Biochemist: The target is 8-oxo-dGTP diphosphatase from Eubacteriales: MEMTTLCYIEKDDCYLMLHRVSKKNDVNKDKWIGVGGHFEKDETPEECLLREVKEETGLTLTSYQFRGIVTFISDKVGHAEYMCLYTADGYEGEMISCDEGTLEWVPKKDIYQLNLWEGDRIFHRLIAENAPFFSLKLRYEGDVLVEAKLNGQPV

The starting minibinder is: MRRSRSSSRREERREELERELEMAELAIAVLRQVIAQFEAAGGPQSPQQIRSLEAILRNLQEEYRATQELLAAV

Backbone model:
Amino acid sequence: MEMTTLCYIEKDDCYLMLHRVSKKNDVNKDKWIGVGGHFEKDETPEECLLREVKEETGLTLTSYQFRGIVTFISDKVGHAEYMCLYTADGYEGEMISCDEGTLEWVPKKDIYQLNLWEGDRIFHRLIAENAPFFSLKLRYEGDVLVEAKLNGQPV
Amino acid sequence: MRRSRSSSRREERREELERELEMAELAIAVLRQVIAQFEAAGGPQSPQQIRSLEAILRNLQEEYRATQELLAAV
């Protein structure tokens, strides 16, 4: 099993989105996702969040919110991934080029037209509605969302 | 030699299982911290949110125990 952070940084009604284009063995290839990555040994969620955002964007977060836990399951990956989902509305510094793909500021209204994981549309709606902290299970076979549960209830 | 190859495979398996335990411990600690925050804060949605998080925690604890048993058998 894996522990990760995933962060959607906000600016002027946009999210900073990462278009994953660089690796052939990337399960996220050609998807648009948030900024994040794997926990290192002995990291808290906040430590992982700040480190990964700094590494991928050059930005130092100053204001962020823990939105929920997303359980990602795929038949292409032999283990569950537990994602600590954040939004961030405050940061300092200047963006750098990202080796993981292309970073773009995308208007929040336009993100649903991107090549997203289908289940990510669910948590984007929850975030937009300012839902309280949630637990979201998303199970895939290939790119097809075959199971989704919000706080233990099918959705 | 077959003995050398077998010893290397056992050590690789041990290291993999130890890494899995470390990650499970981390996940369990995170979930416990989040649950404690919801218990302290309260609110109308907190019982449902806590129950959902406790189900994840239970699954992680079961995975931890299963991995411990595998590691003991290496």
């Amino acid at each position: 099993m894996e522990m990760t952070t995933l962060c959607y940084i906000e600016k002027d009604d946009c999210y900073l989105m990462l278009h994953r284009v660089s690796k052939k063995n990337d399960v996220n290839k050609d998807k648009w996702i948030g900024v994040g990555g794997h926990f290192e040994k002995d990291e808290t969620p906040e430590e992982c969040l700040l480190r990964e955002v700094k590494e991928e964007t050059g930005l130092t977060l100053t204001s962020y919110q823990f939105r929920g836990i997303v359980t990602f399951i795929s038949d292409k990956v032999g283990h569950a991934e537990y994602m600590c989902l954040y939004t961030a509305d405050g940061y300092e510094g200047e963006m750098i080029s990202c080796d993981e793909g292309t970073l773009e500021w995308v208007p929040k209204k336009d993100i649903y037209q991107l090549n997203l994981w289908e289940g990510d549309r669910i948590f984007h709606r929850l975030i937009a509605e300012n839902a309280p902290f949630f637990s979201l299970k998303l199970r895939y076979e290939g790119d097809v969302l075959v199971e989704a549960k919000l706080n233990g209830q099918p959705v | 030699m077959r003995r050398s190859r077998s010893s290397s495979r056992r050590e690789e398996r041990r290291e993999e299982l130890e890494r899995e335990l470390e990650m499970a411990e981390l996940a369990i600690a995170v979930l416990r911290q989040v649950i404690a925050q919801f218990e302290a804060a309260g609110g109308p949605q907190s019982p449902q949110q806590i129950r959902s998080l406790e189900a994840i925690l239970r699954n992680l604890q079961e995975e931890y125990r299963a991995t411990q048993e595998l590691l003991a058998a290496v």

Structural biologist: All the structures and effects we discuss come from computation rather than experiment.

Biochemist: What happens with R to W at position 19 and E to N at position 22?

Structural biologist: Both sit in helix 1, with no contacts to assign because the starting binder cannot be placed reliably. The mutant is more likely to bind, by the model, and becomes the incumbent. W19 lies against target E40 and K41, while N22 touches K41 and hydrogen-bonds to D42, including its backbone. Aromatic packing may help, as may removing an acid beside D42.

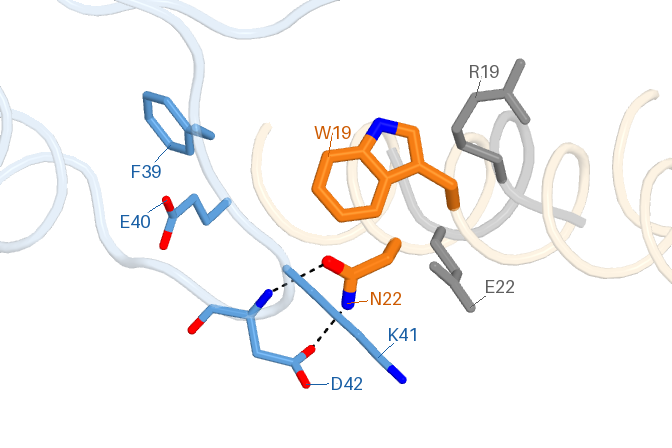
R to W at position 19 and E to N at position 22, with old side chains gray, new ones orange, and target E40, K41 and D42 blue. Here and below, any dashes link polar atoms that lie close in one sampled model; only those that persist from model to model count as bonds in the text.

Biochemist: And W to R at position 19, N to G at 22 and V to W at 34?

Structural biologist: W19 and N22 hold that target loop, and V34 touches target F133. Predicted affinity is lower, with no dependable pose. Lost loop contacts or crowding by tryptophan could be responsible.

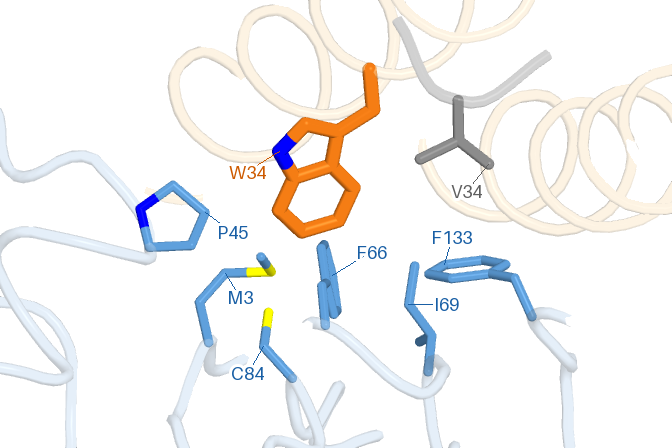
V to W at position 34, with target F66, I69 and F133.

Biochemist: What about Q to W at position 49?

Structural biologist: Q49, in helix 2, hydrogen-bonds to the target's F133 backbone and touches N151. The change is predicted to impair binding, and the placement becomes uncertain. Tryptophan probably cannot reproduce that bond in the same space.

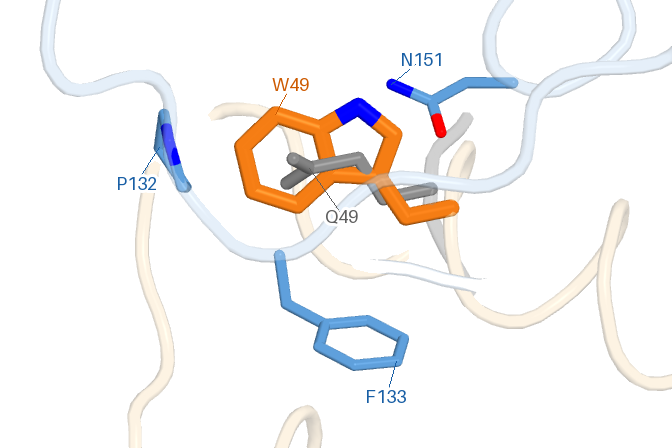
Q to W at position 49, with target P132, F133 and N151.

Biochemist: How about E to H at position 20 with A to D at 24?

Structural biologist: Both old residues only graze target M1. This mutant is less likely to bind, by the model, and has no clear pose. Such light contacts do not explain the result.

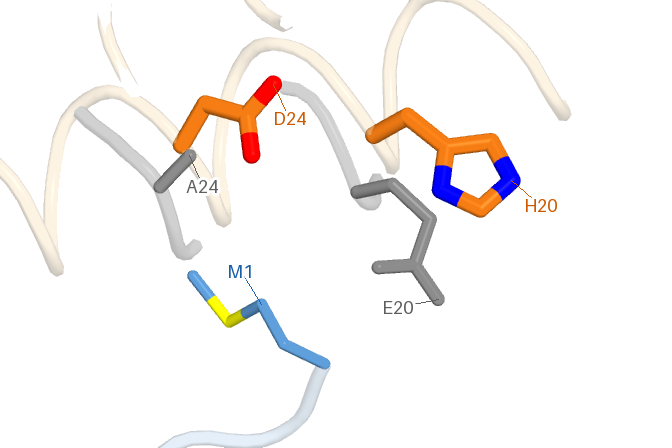
E to H at position 20 and A to D at 24, with target M1.

Biochemist: And E to I at both positions 20 and 63?

Structural biologist: E20 brushes target M1, and E63 rests against it from helix 2. Predicted affinity is much lower, and no new contacts can be trusted. Two hydrophobic side chains may suit this edge poorly, but their effects cannot be separated.

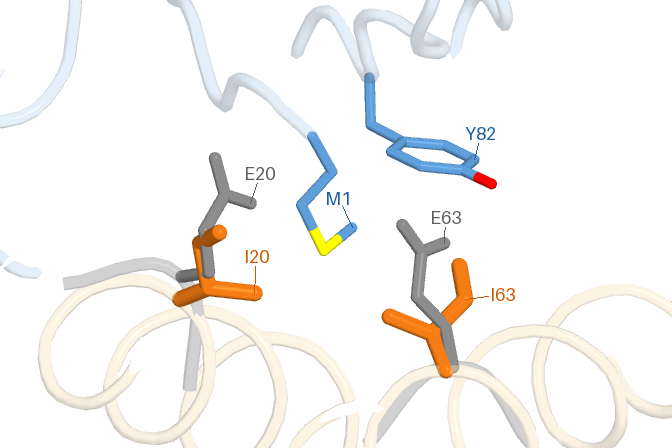
E to I at positions 20 and 63, laid onto the incumbent's pose, with target M1 and Y82.

Biochemist: What do L to K at position 26 and Q to N at 49 do?

Structural biologist: L26 sits against target D42, and Q49 reaches the target's F133 backbone. The pair is predicted to impair binding, leaving the pose unresolved. Lysine may lose useful packing despite the acid nearby, or asparagine may be too short for the hydrogen bond.

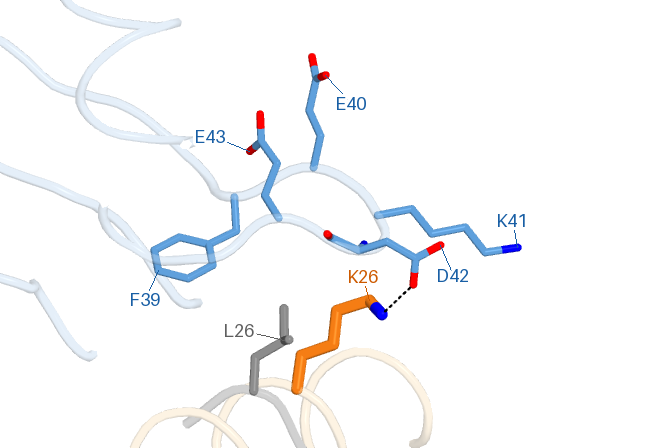
L to K at position 26, with target F39, D42 and E43.

Biochemist: And L to I at position 26 alone?

Structural biologist: Again we replace the leucine beside target D42. Predicted affinity is higher, making this the incumbent. I26 keeps D42 and adds target F39, although binder L60 leaves target M1. Branching closer to the backbone seems to fit the aromatic ring better.

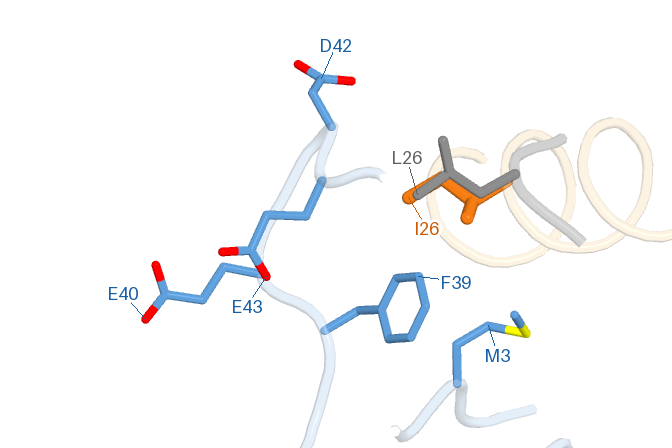
L to I at position 26, with target F39 and D42.

Biochemist: What about A to G at position 27?

Structural biologist: A27, in helix 1, presses against target M3. The mutant is far more likely to bind, by the model, and is kept. G27 only skims M3. Glycine usually costs helix stability, so I infer that removing the methyl relieves a tight fit.

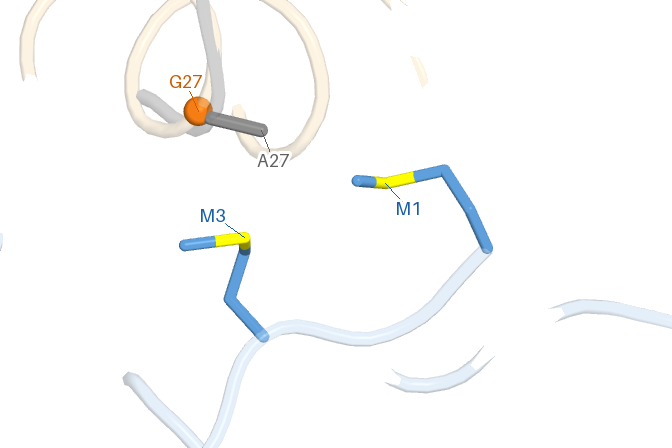
A to G at position 27, with target M1 and M3.

Biochemist: How do S to T at position 8, S to F at 46 and Q to G at 48 fare?

Structural biologist: Neither serine has a lasting target contact, while Q48 touches target Q153. Together they are predicted to improve binding, and all three enter the incumbent. F46, in the binder's loop, now meets target P132, G48 grazes target N151, and T8 stays unengaged. An aromatic ring against proline is a plausible gain, though no mutant isolates it.

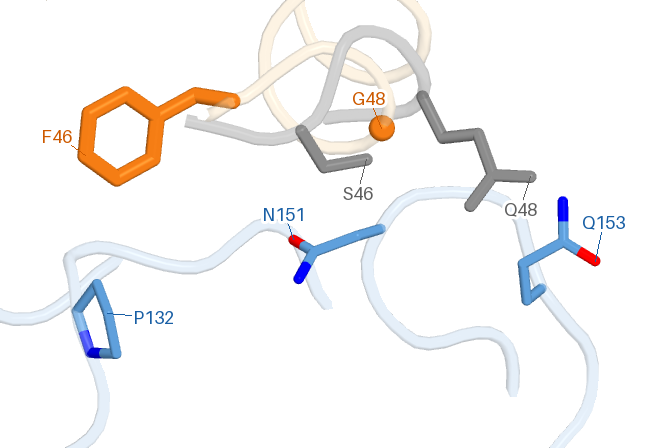
S to F at position 46 and Q to G at 48, with target P132, N151 and Q153.

Biochemist: And L to V at position 31, L to Y at 53 and I to E at 56?

Structural biologist: On the target, L31 touches I69, L53 touches F133 and S135, and I56 touches Y82. Predicted affinity is much lower. V31 and E56 lose their partners, and Y53 hydrogen-bonds to S135 but leaves F133. The pose shifts, bringing binder E25 near the like-charged target D42. The new bond apparently cannot repay the lost hydrophobic packing.

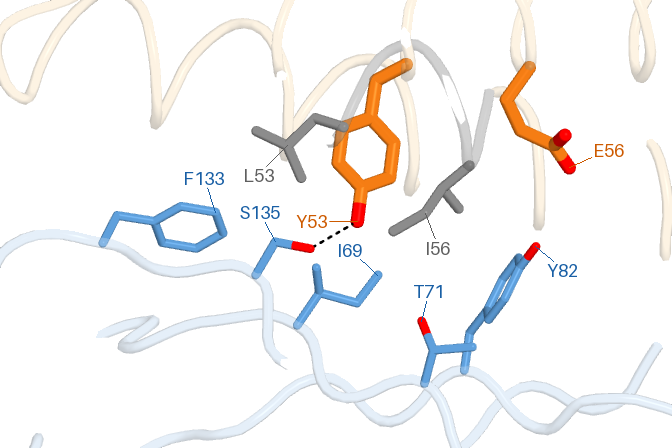
L to Y at position 53 and I to E at 56, with target Y82, F133 and S135.

Biochemist: What does S to Y at position 52 do?

Structural biologist: S52 hydrogen-bonds to target S135 and touches N151. The mutant is far less likely to bind, by the model. Y52 reaches target K137 instead, binder V30 and V34 rearrange their contacts, and L31 and L53 lose target I69 and F133, respectively. The ring is probably too large, disturbing the neighboring packing.

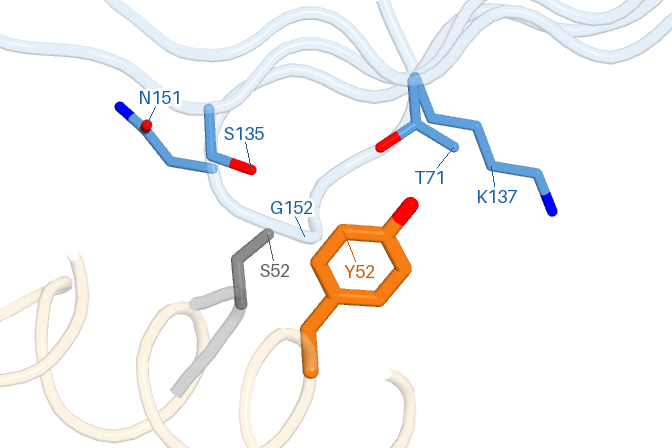
S to Y at position 52, with target S135, K137 and N151.

Biochemist: And M to F at position 23 with G to S at 48?

Structural biologist: M23 lightly touches target M1, M3 and F39 through K41, while G48 brushes target N151. The changes are predicted to impair binding severely, and no reliable pose emerges. A rigid ring may not fit where flexible methionine does, though serine could contribute.

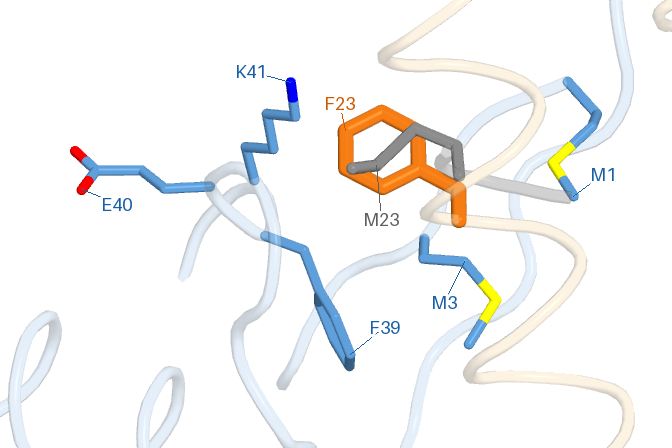
M to F at position 23, with target M1, M3 and F39.

Biochemist: What about M to E at position 23, G to M at 27 and F to W at 46?

Structural biologist: M23 has those same light contacts, G27 skims target M3, and F46 rests on target P132. Predicted affinity is far lower. E23 and M27 both press on M3, and W46 retains P132, but binder N22 and I26 lose their packing against target K41 and F39, respectively. Bulk at 27 may displace helix 1, consistent with glycine's advantage over alanine. An acid near target E40 may also hurt.

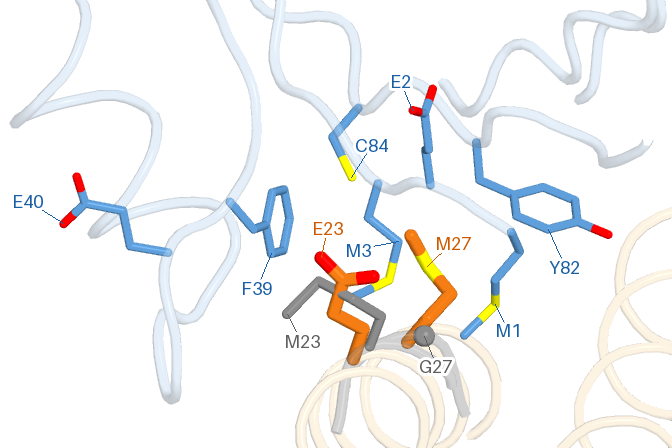
M to E at position 23 and G to M at 27, with target M3, F39 and E40.

Biochemist: And L to G at position 53, L to A at 60 and E to V at 63?

Structural biologist: On the target, L53 touches F133 and S135, L60 touches Y82, and E63 touches M1. This mutant is much less likely to bind, by the model. G53 loses contact, A60 and V63 lie against M1, and binder L31 leaves target I69. Binder N59 gains a hydrogen bond to Y82, but removing two leucines probably costs more.

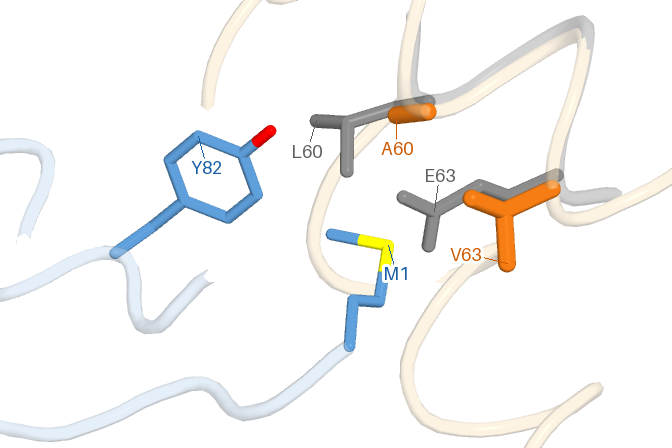
L to A at position 60 and E to V at 63, with target M1 and Y82.

Biochemist: How about F to L at position 38 and S to A at 52?

Structural biologist: F38 touches target F133, and S52 has its hydrogen bond to target S135. Predicted affinity is higher, so this becomes the incumbent. L38 keeps F133, and A52 keeps target N151 while giving up that bond. Binder V34 adds target F66, and E63 hydrogen-bonds to the backbone of target M1. Smaller side chains may allow closer seating, though neither change earns the credit alone.

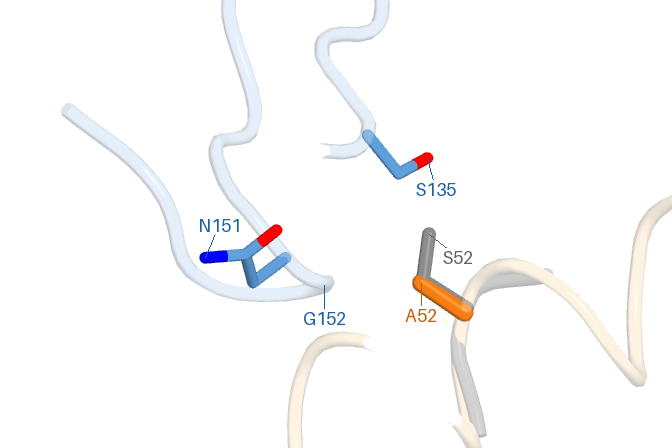
S to A at position 52, with target S135 and N151.

Biochemist: And M to K at binder position 1 with A to L at 24?

Structural biologist: The binder's M1 has no stable partner, and A24 grazes the target's M1. Predicted affinity is about the same, so the incumbent stays. L24 settles against target M1 while binder E63 loses its hold there, possibly an even trade.

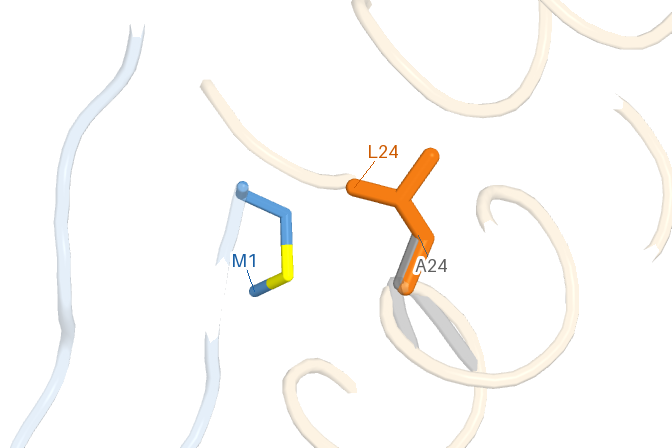
A to L at position 24, with target M1.

Biochemist: What about V to I at position 30 and E to Q at 39?

Structural biologist: V30 sits against target P45 and F66, while binder E39 has no regular contact. The mutant is about as likely to bind, by the model, and is not kept. I30 adds target F39 and C84, and Q39 stays free. However, binder M23 loses F39 and E63 loses its hydrogen bond, perhaps cancelling the gain.

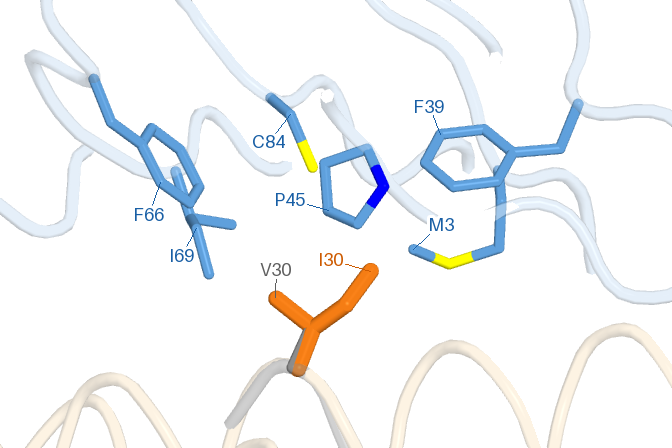
V to I at position 30, with target F39, P45, F66 and C84.

Biochemist: And M to K at binder position 1 alone?

Structural biologist: That methionine makes no persistent target contact. Predicted affinity is essentially unchanged, and the incumbent stands. Lysine finds no partner either, presumably because this end lies outside the interface.

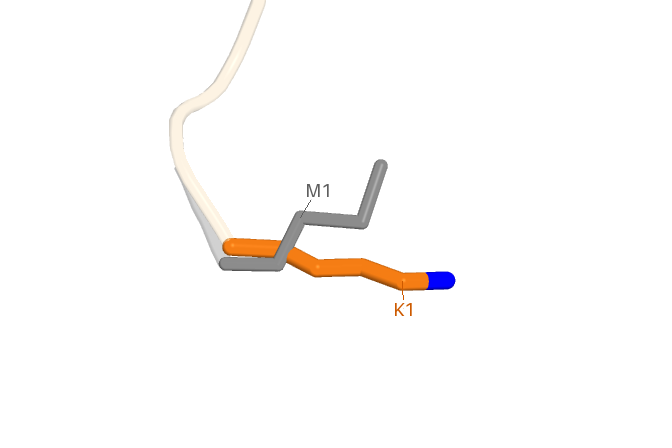
M to K at binder position 1, with no target residue near enough to draw.

Biochemist: Which design is best overall?

Structural biologist: The incumbent, which is far more likely to bind than the start, by the model. It carries T8, W19, N22, I26, G27, L38, F46, G48 and A52: MRRSRSSTRREERREELEWELNMAEIGIAVLRQVIAQLEAAGGPQFPGQIRALEAILRNLQEEYRATQELLAAV

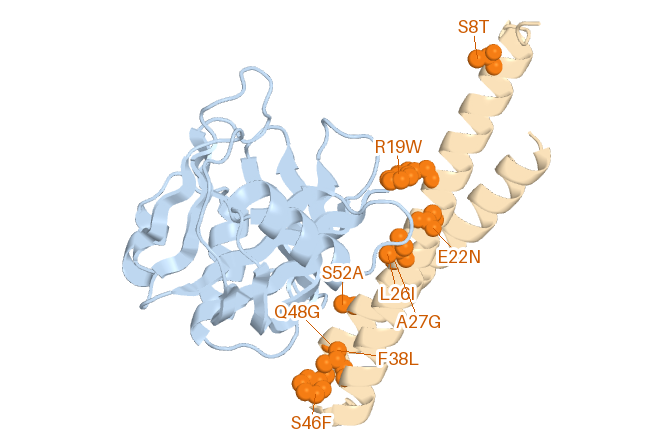
The final complex, with the target pale blue, the binder pale orange and side chains that differ from the start as orange spheres.

Biochemist: So what does this target want from a binder?

Structural biologist: The predictions favor a hydrophobic face spanning both helices. Binder V30, L31, V34, L38 and L53 cover target P45, F66, I69 and F133, while I56 and L60 meet target Y82. At the target's F39 to D42 loop, they favor aromatic W19, neutral hydrogen-bonding N22, flexible M23 and branched I26. Around the edges, binder F46, Q49 and E63 meet target P132, N151 and M1, respectively.

They also favor very small side chains at two binder positions, glycine at 27 and alanine at 52. They argue against bulk there, tryptophan at 49, charges at 23, 26 or 56, and trimming the interface leucines, although several of those warnings rest on changes made together.